A binder to this DUF7344 domain-containing protein from Halobacteria faces a mixed, mostly helical surface, where aromatic and aliphatic side chains lie among polar and charged ones. The chemical problem is to shield the oily groups from water without stranding polar groups that need partners.

Target sequence: MQDADIWQSVSKALGDKTRRRVLVALLELPNPDDTLSVPEDVDAGDRDETALETALYHNHLPLLEQAGYIRWDRDAGRVGVGDAFEEIRPVLRLLHDNRADLPDDWV

Starting minibinder, 91 residues: SIAAMNILKALAELLQMIVGFEIPPEEYEEVVDDPDFDPEKFKKNIKKRLKEYKKKNPKITPSLLKMLEELVDYLVEQVKKQLEKEKKANQ

Here is the predicted structure of the unmutated complex.
């Protein structure tokens, strides 16, 4: 599956604020084996929690899992870094390190 | 190649997403079939246009411009690596 689609996948994953929040939260984890509790660890309080959880479970987390950026334990509600996370990490790190200069609603 | 084009397309999409900067598809689609495509020339042209874009867009700070230029550097380097890989595969 390694092919020309890697960078299209990166762009698609970063195209949504909620997906950016998930990825940044994973980037900030101190250890690669740590996990997030979803929706709690990506809920910024700017949106109805039920609507957020629905969008995560039915749209965003499946998309990120299919791309390999996350490992998702759906029953436990836990998300960790996936096998392909290193493909997105350099771009994600650059954006995150400069987040103060990004648009207000970037994350 | 198509792979190299997809990297440039991702760059264009990220620049559009972050600051609304547009790269017409014609400019990066030529990498598919143009043996004279020069990633360094493309990179320099985009950085020049970003500096002009900042002049017209006061919300773009010098720090943000620097970050955008680093993003361009990174993704064009991936294009160069991809084109080198393709040349070796054809030998």
């Amino acid at each position: 599956m390694q092919d020309a689609d890697i960078w299209q996948s990166v762009s698609k994953a970063l195209g949504d604020k909620t997906r950016r929040r998930v990825l940044v939260a994973l980037l900030e984890l101190p250890n690669p084996d740590d996990t997030l509790s979803v929706p709690e660890d990506v809920d910024a309080g700017d949106r109805d929690e039920t609507a957020l959880e629905t969008a995560l479970y039915h749209n965003h987390l499946p998309l990120l899992e299919q791309a390999g950026y996350i490992r998702w334990d759906r029953d436990a509600g836990r998300v960790g870094v996936g096998d392909a996370f290193e493909e997105i990490r350099p771009v994600l790190r650059l954006l995150h390190d400069n987040r103060a200069d990004l648009p207000d609603d970037w994350v | 190649s198509i792979a190299a084009m997809n990297i440039l397309k991702a760059l264009a999409e990220l620049l559009q997403m972050i600051v609304g900067f547009e790269i017409p598809p014609e400019e990066y689609e030529e990498v598919v079939d143009d043996p004279d495509f020069d990633p360094e020339k493309f990179k320099k042209n985009i950085k020049k246009r970003l500096k002009e874009y900042k002049k017209k867009n006061p919300k773009i700070t010098p720090s943000l411009l620097k970050m955008l230029e680093e993003l361009v550097d990174y993704l064009v380097e991936q294009v160069k690596k991809q084109l080198e890989k393709e040349k070796k595969a054809n030998q």

All structures and binding effects here are computed, so experiments might tell a different story. Each mutation is made in the template, meaning the best binder so far.

## Design 1: Gln78→Tyr

Q: Gln78, in binder helix 4, rests against target Trp7. What does tyrosine do here?

A: Predicted affinity is lower, and the starting binder remains the template. No reliable bound arrangement emerges, so crowding by the ring is only a guess.

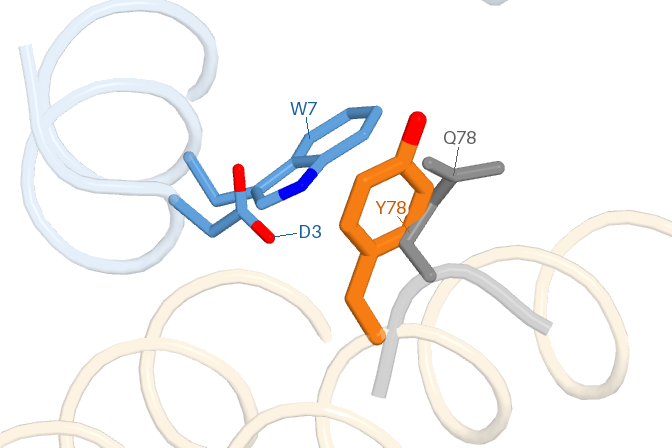
Gln78→Tyr, with the old side chain gray, the new one orange, and target Asp3 and Trp7 blue. Dashes in these pictures mark polar contacts in a single prediction; the description keeps to bonds found in a majority of the models.

## Design 2: Ala10→Leu

Q: Ala10, in binder helix 1, touches target Trp7. How does leucine compare?

A: It is predicted to improve binding greatly, and this becomes the template. Leu10 reaches target Trp7, Val10 and Ser11, probably filling space that a methyl group leaves empty. Binder Ile2, Ala3 and Ile18 gain contacts with target Ala4, Asp3 and Leu102, respectively. Binder Asn6 loses its packing against target Ala4 and Gln8 and its backbone hydrogen bond to the latter.

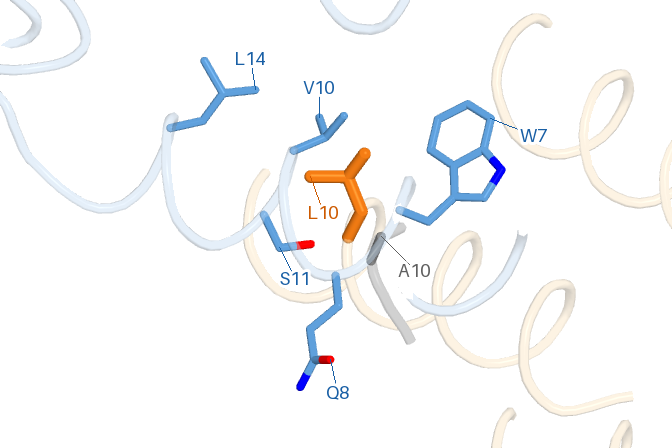
Ala10→Leu beside target Trp7, Val10 and Ser11.

## Design 3: Leu10→Tyr

Q: With Leu10 nestled against target Trp7, Val10 and Ser11, what follows from tyrosine?

A: Predicted affinity is far lower, so leucine stays. The binder cannot be placed with confidence. A space that suits leucine may be too tight for a rigid ring or too oily for its hydroxyl.

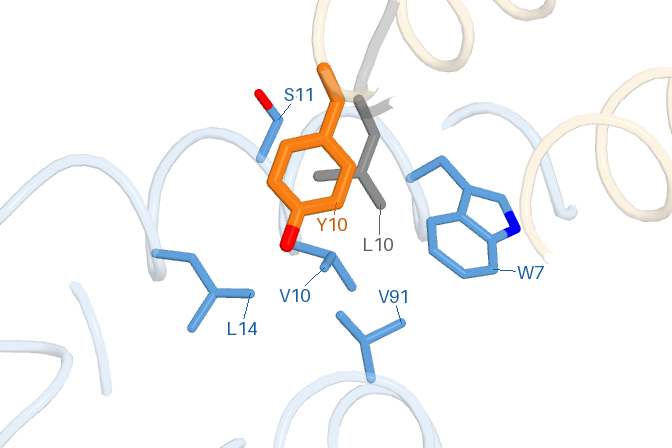
Leu10→Tyr among target Trp7, Val10, Ser11, Leu14 and Val91.

## Design 4: Met67→Leu

Q: Met67, in binder helix 4, spans target Leu94, Asn98 and Leu102. What if it becomes leucine?

A: Predicted binding is essentially unchanged, and the template stands. Leu67 loses target Leu94 but keeps the other partners, while binder Leu71 gains target Leu95, perhaps compensating.

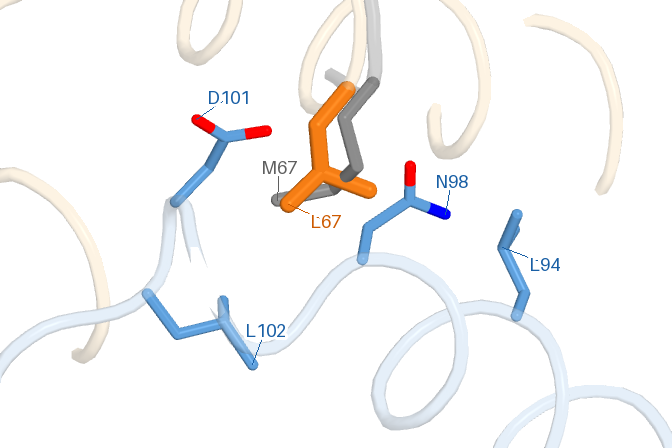
Met67→Leu with target Leu94, Asn98 and Leu102.

## Design 5: Gln82→Lys

Q: Gln82, in binder helix 4, lies against target Asp3 and hydrogen-bonds to it. How does lysine fare?

A: It is expected to hurt binding badly and is dropped. A salt bridge to target Asp3 replaces the old interactions, binder Leu75 gains target Trp7, and binder Ile2 loses target Ala4. The charge pair may not repay the lost fit and the cost of shedding water.

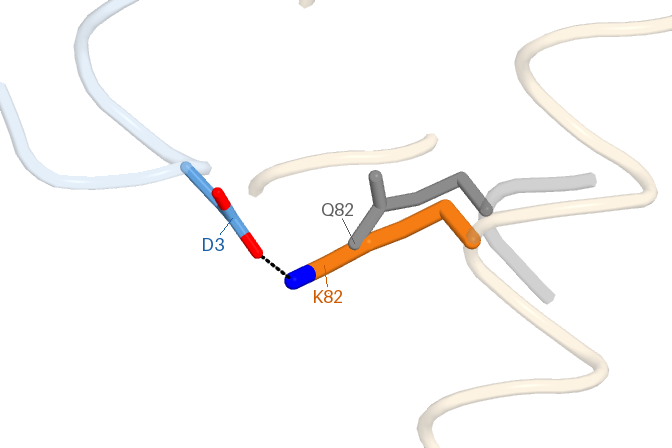
Gln82→Lys next to target Asp3.

## Design 6: Leu64→Phe

Q: Leu64, in binder helix 4, contacts target Asp101. What is the effect of phenylalanine?

A: Predicted affinity is much lower, so Leu64 remains. The ring still meets target Asp101, but binder Ser63 loses its hydrogen bond to that residue, and binder Met67 loses target Leu102. The added bulk plausibly displaces its neighbours.

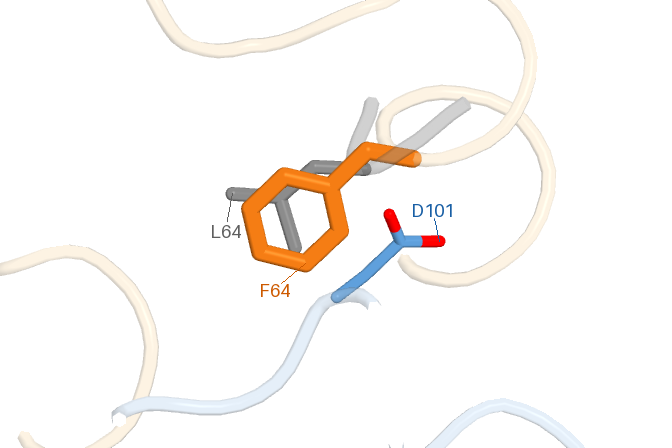
Leu64→Phe beside target Asp101.

## Design 7: Ile18→Glu

Q: Ile18, in binder helix 1, sits against target Leu102 and Trp106. What happens with glutamate?

A: The mutation is predicted to impair binding severely and is discarded. The bound geometry is uncertain, but burying a carboxylate against nonpolar side chains is likely costly.

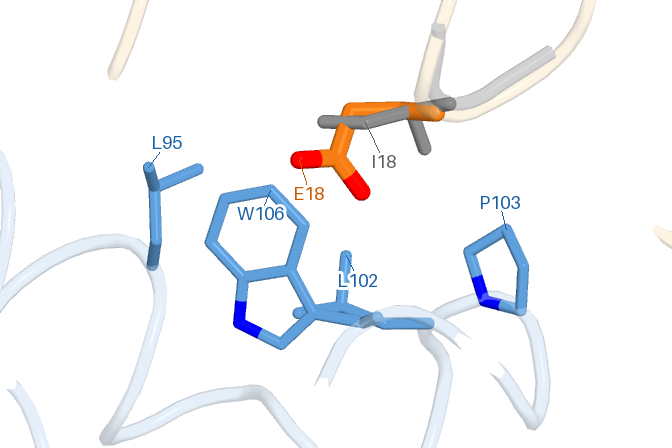
Ile18→Glu with target Leu95, Leu102, Pro103 and Trp106.

## Design 8: Gln78→Trp

Q: Binder Gln78 still leans on target Trp7. How does tryptophan do in its place?

A: Predicted affinity is far lower, and glutamine stays. As with tyrosine, no dependable complex emerges, which suggests that this position has little room for large rings.

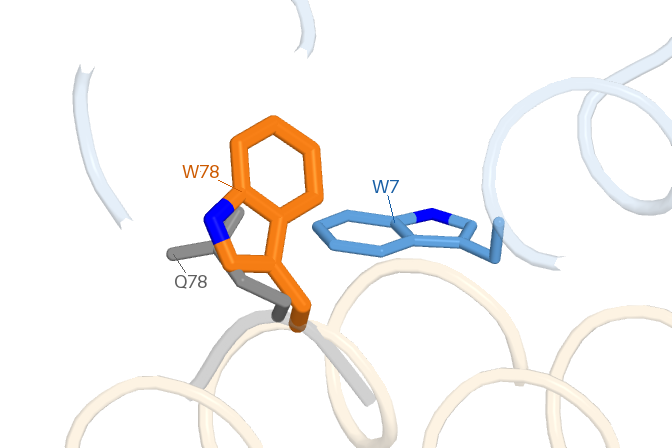
Gln78→Trp next to target Trp7.

## Design 9: Glu70→Gln

Q: Glu70, in binder helix 4, grazes target Leu94 and Asn98. Does removing its charge matter?

A: Little change in binding is expected, and the template is kept. Gln70 is just as peripheral, so the charge probably contributes little.

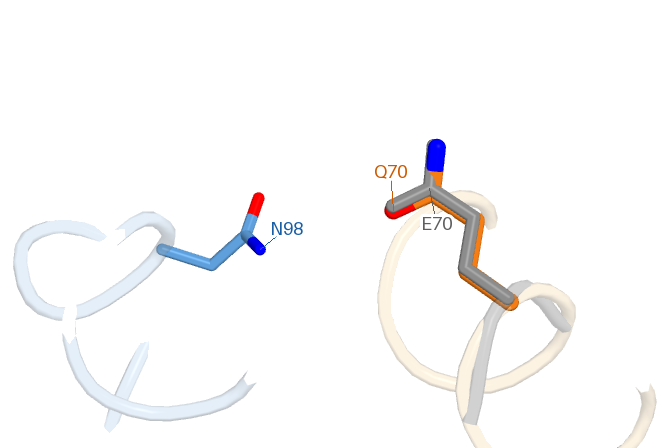
Glu70→Gln near target Asn98.

## Design 10: Glu13→Arg

Q: Glu13, in binder helix 1, only brushes target Ser11. What does reversing its charge do?

A: Arginine is expected to hurt binding and is not adopted. It hydrogen-bonds to the side chain and backbone of target Ser11, but binder Leu10 loses target Val10. That nonpolar contact may be worth more than the new bonds.

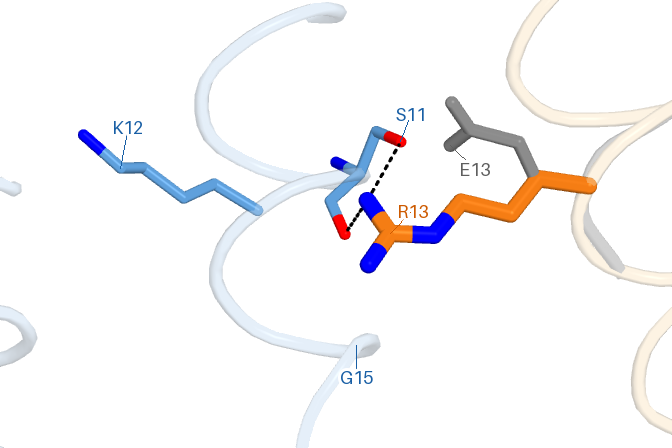
Glu13→Arg with target Ser11, Lys12 and Gly15.

## Design 11: Leu71→Pro

Q: Leu71, in binder helix 4, presses against target Leu94. What does proline bring?

A: Predicted affinity is much lower, leaving the template as it is. No trustworthy placement results. Proline lacks the backbone NH needed for helical hydrogen bonding and may distort the helix.

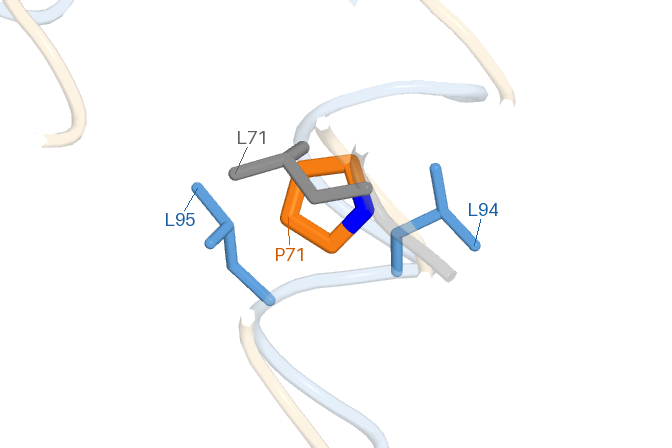
Leu71→Pro beside target Leu94 and Leu95.

## Design 12: Leu71→Ala

Q: What if alanine instead replaces binder Leu71 opposite target Leu94?

A: This too is predicted to impair binding greatly, so leucine stays. Ala71 hardly reaches target Leu94. Since alanine suits helices, the result suggests that leucine's nonpolar bulk itself matters.

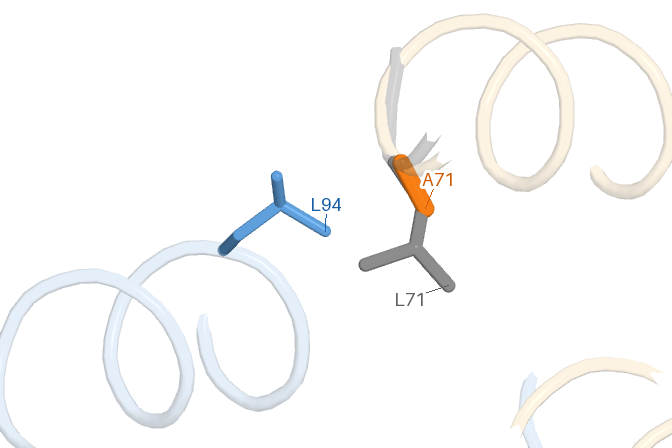
Leu71→Ala opposite target Leu94.

## Design 13: Ile2→Phe

Q: Ile2, at the start of binder helix 1, touches target Ala4. How does phenylalanine compare?

A: Predicted affinity is about level, and Ile2 is retained. Phe2 merely skims target Ala4, hinting that this contact counts for little.

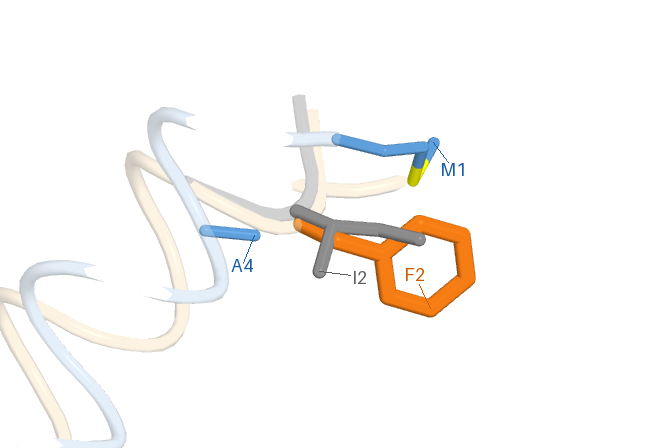
Ile2→Phe near target Met1 and Ala4.

## Design 14: Gln82→His

Q: Binder Gln82 meets target Asp3 through packing and hydrogen bonding. What changes with histidine?

A: The predicted effect is negligible, so the template holds. His82 keeps both interactions and adds a hydrogen bond to target Trp7. Preserving glutamine's fit may be what separates it from lysine.

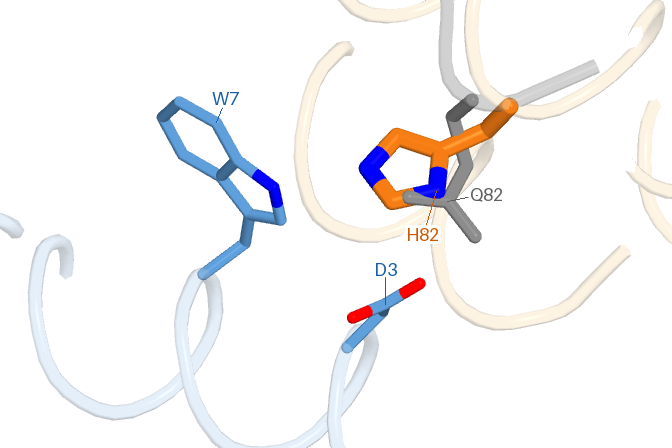
Gln82→His with target Asp3 and Trp7.

## Design 15: Asn6→Glu

Q: Asn6, in binder helix 1, hydrogen-bonds to the backbone of target Ala4. How does glutamate fare?

A: Predicted affinity is higher, and this becomes the template. Glu6 trades that bond for packing against target Ala4 and Gln8, while binder Tyr74 gains target Leu94. The longer side chain may let both helices settle more closely.

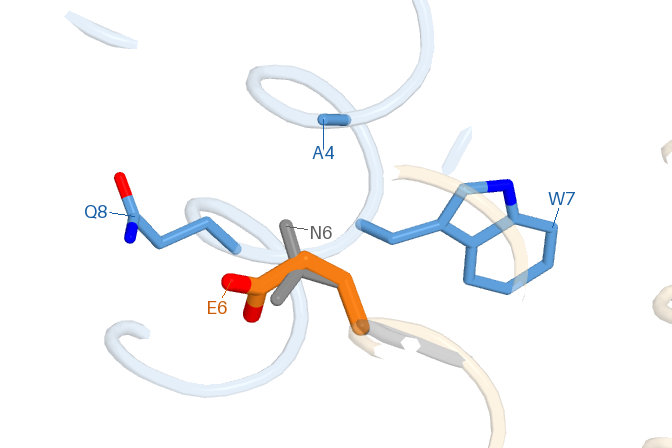
Asn6→Glu among target Ala4, Trp7 and Gln8.

## Design 16: Ile2→Leu

Q: Binder Ile2 now contacts target Met1 and Ala4. What does its isomer leucine do?

A: It is expected to make little difference and is not carried forward. Leu2 has the same partners, consistent with a tolerant helix end.

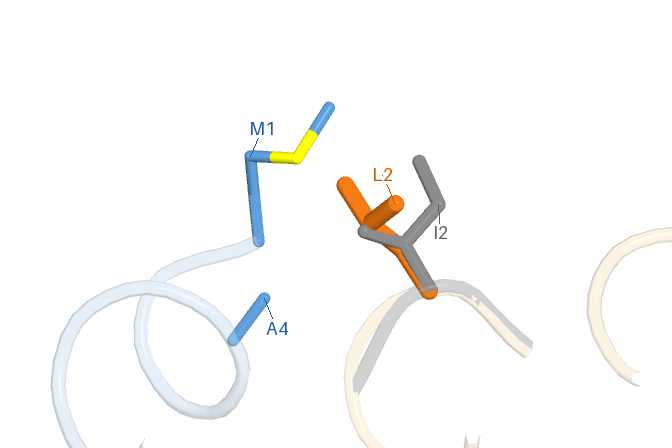
Ile2→Leu beside target Met1 and Ala4.

## Design 17: Ala3→Phe

Q: Ala3, in binder helix 1, lies against target Asp3 and Ala4. What follows from phenylalanine?

A: Predicted affinity is far lower, and alanine remains. Phe3 keeps those partners, but binder Ile2, Glu6 and Tyr74 lose target Ala4, Gln8 and Leu94, respectively. Binder Glu13 gains a hydrogen bond to target Ser11, and binder Leu75 meets target Trp7. Such scattered changes suggest that the ring shifts the whole binder.

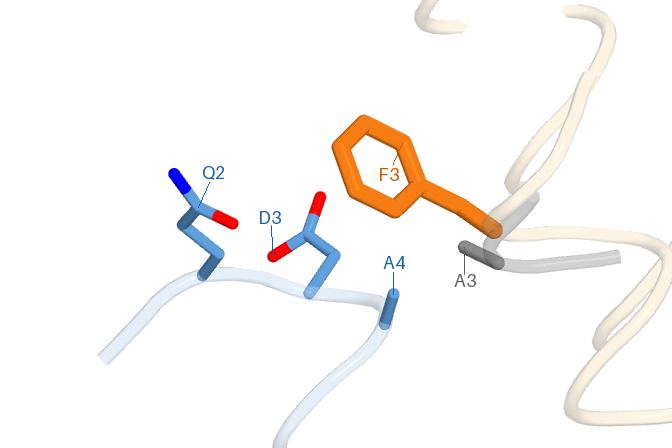
Ala3→Phe with target Gln2, Asp3 and Ala4.

## Design 18: Met67→Ile

Q: Binder Met67 still spans target Leu94, Asn98 and Leu102. What happens with isoleucine?

A: It is predicted to impair binding, so methionine stays. Ile67 contacts target Asn98 and Asp101 but neither leucine. At target Asp101, binder Ser63 swaps its hydrogen bond for packing and binder Leu64 loses contact. Branching close to the backbone may fit less well than methionine or leucine.

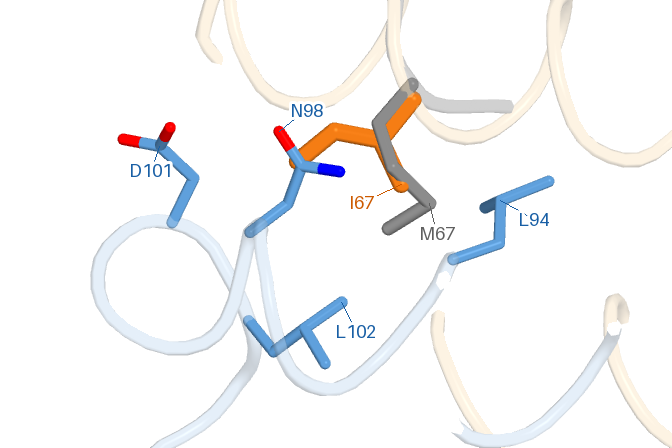
Met67→Ile among target Leu94, Asn98, Asp101 and Leu102.

## What this target wants

The best design overall carries Asn6→Glu + Ala10→Leu, and its predicted affinity is far higher than that of the starting binder.

Final sequence: SIAAMEILKLLAELLQMIVGFEIPPEEYEEVVDDPDFDPEKFKKNIKKRLKEYKKKNPKITPSLLKMLEELVDYLVEQVKKQLEKEKKANQ

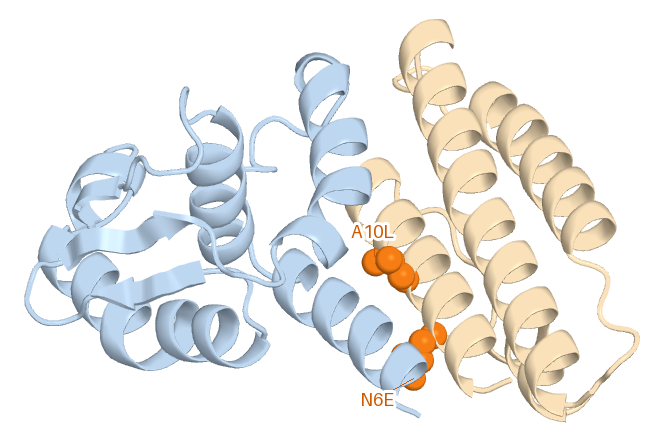
The final complex, with the target pale blue, the binder pale orange, and the Asn6→Glu + Ala10→Leu side chains as orange spheres.

The predictions favor a core of well-sized, nonaromatic hydrophobic side chains: binder Leu10 against target Trp7, Val10 and Ser11, binder Ile18 against target Leu102 and Trp106, binder Leu71 against target Leu94, and methionine or leucine at binder position 67. Around this core, they favor a binder with small Ala3, glutamate at 6, leucine at 64, glutamine at 78, and glutamine or histidine at 82. Binder positions 2 and 70 tolerate the substitutions tried.

In the binder, the predictions argue against large aromatic rings at 3, 10, 64 and 78, glutamate at 18, isoleucine at 67, and alanine or proline at 71. They also disfavor arginine at 13 and lysine at 82, where new polar interactions come with a loss of existing packing.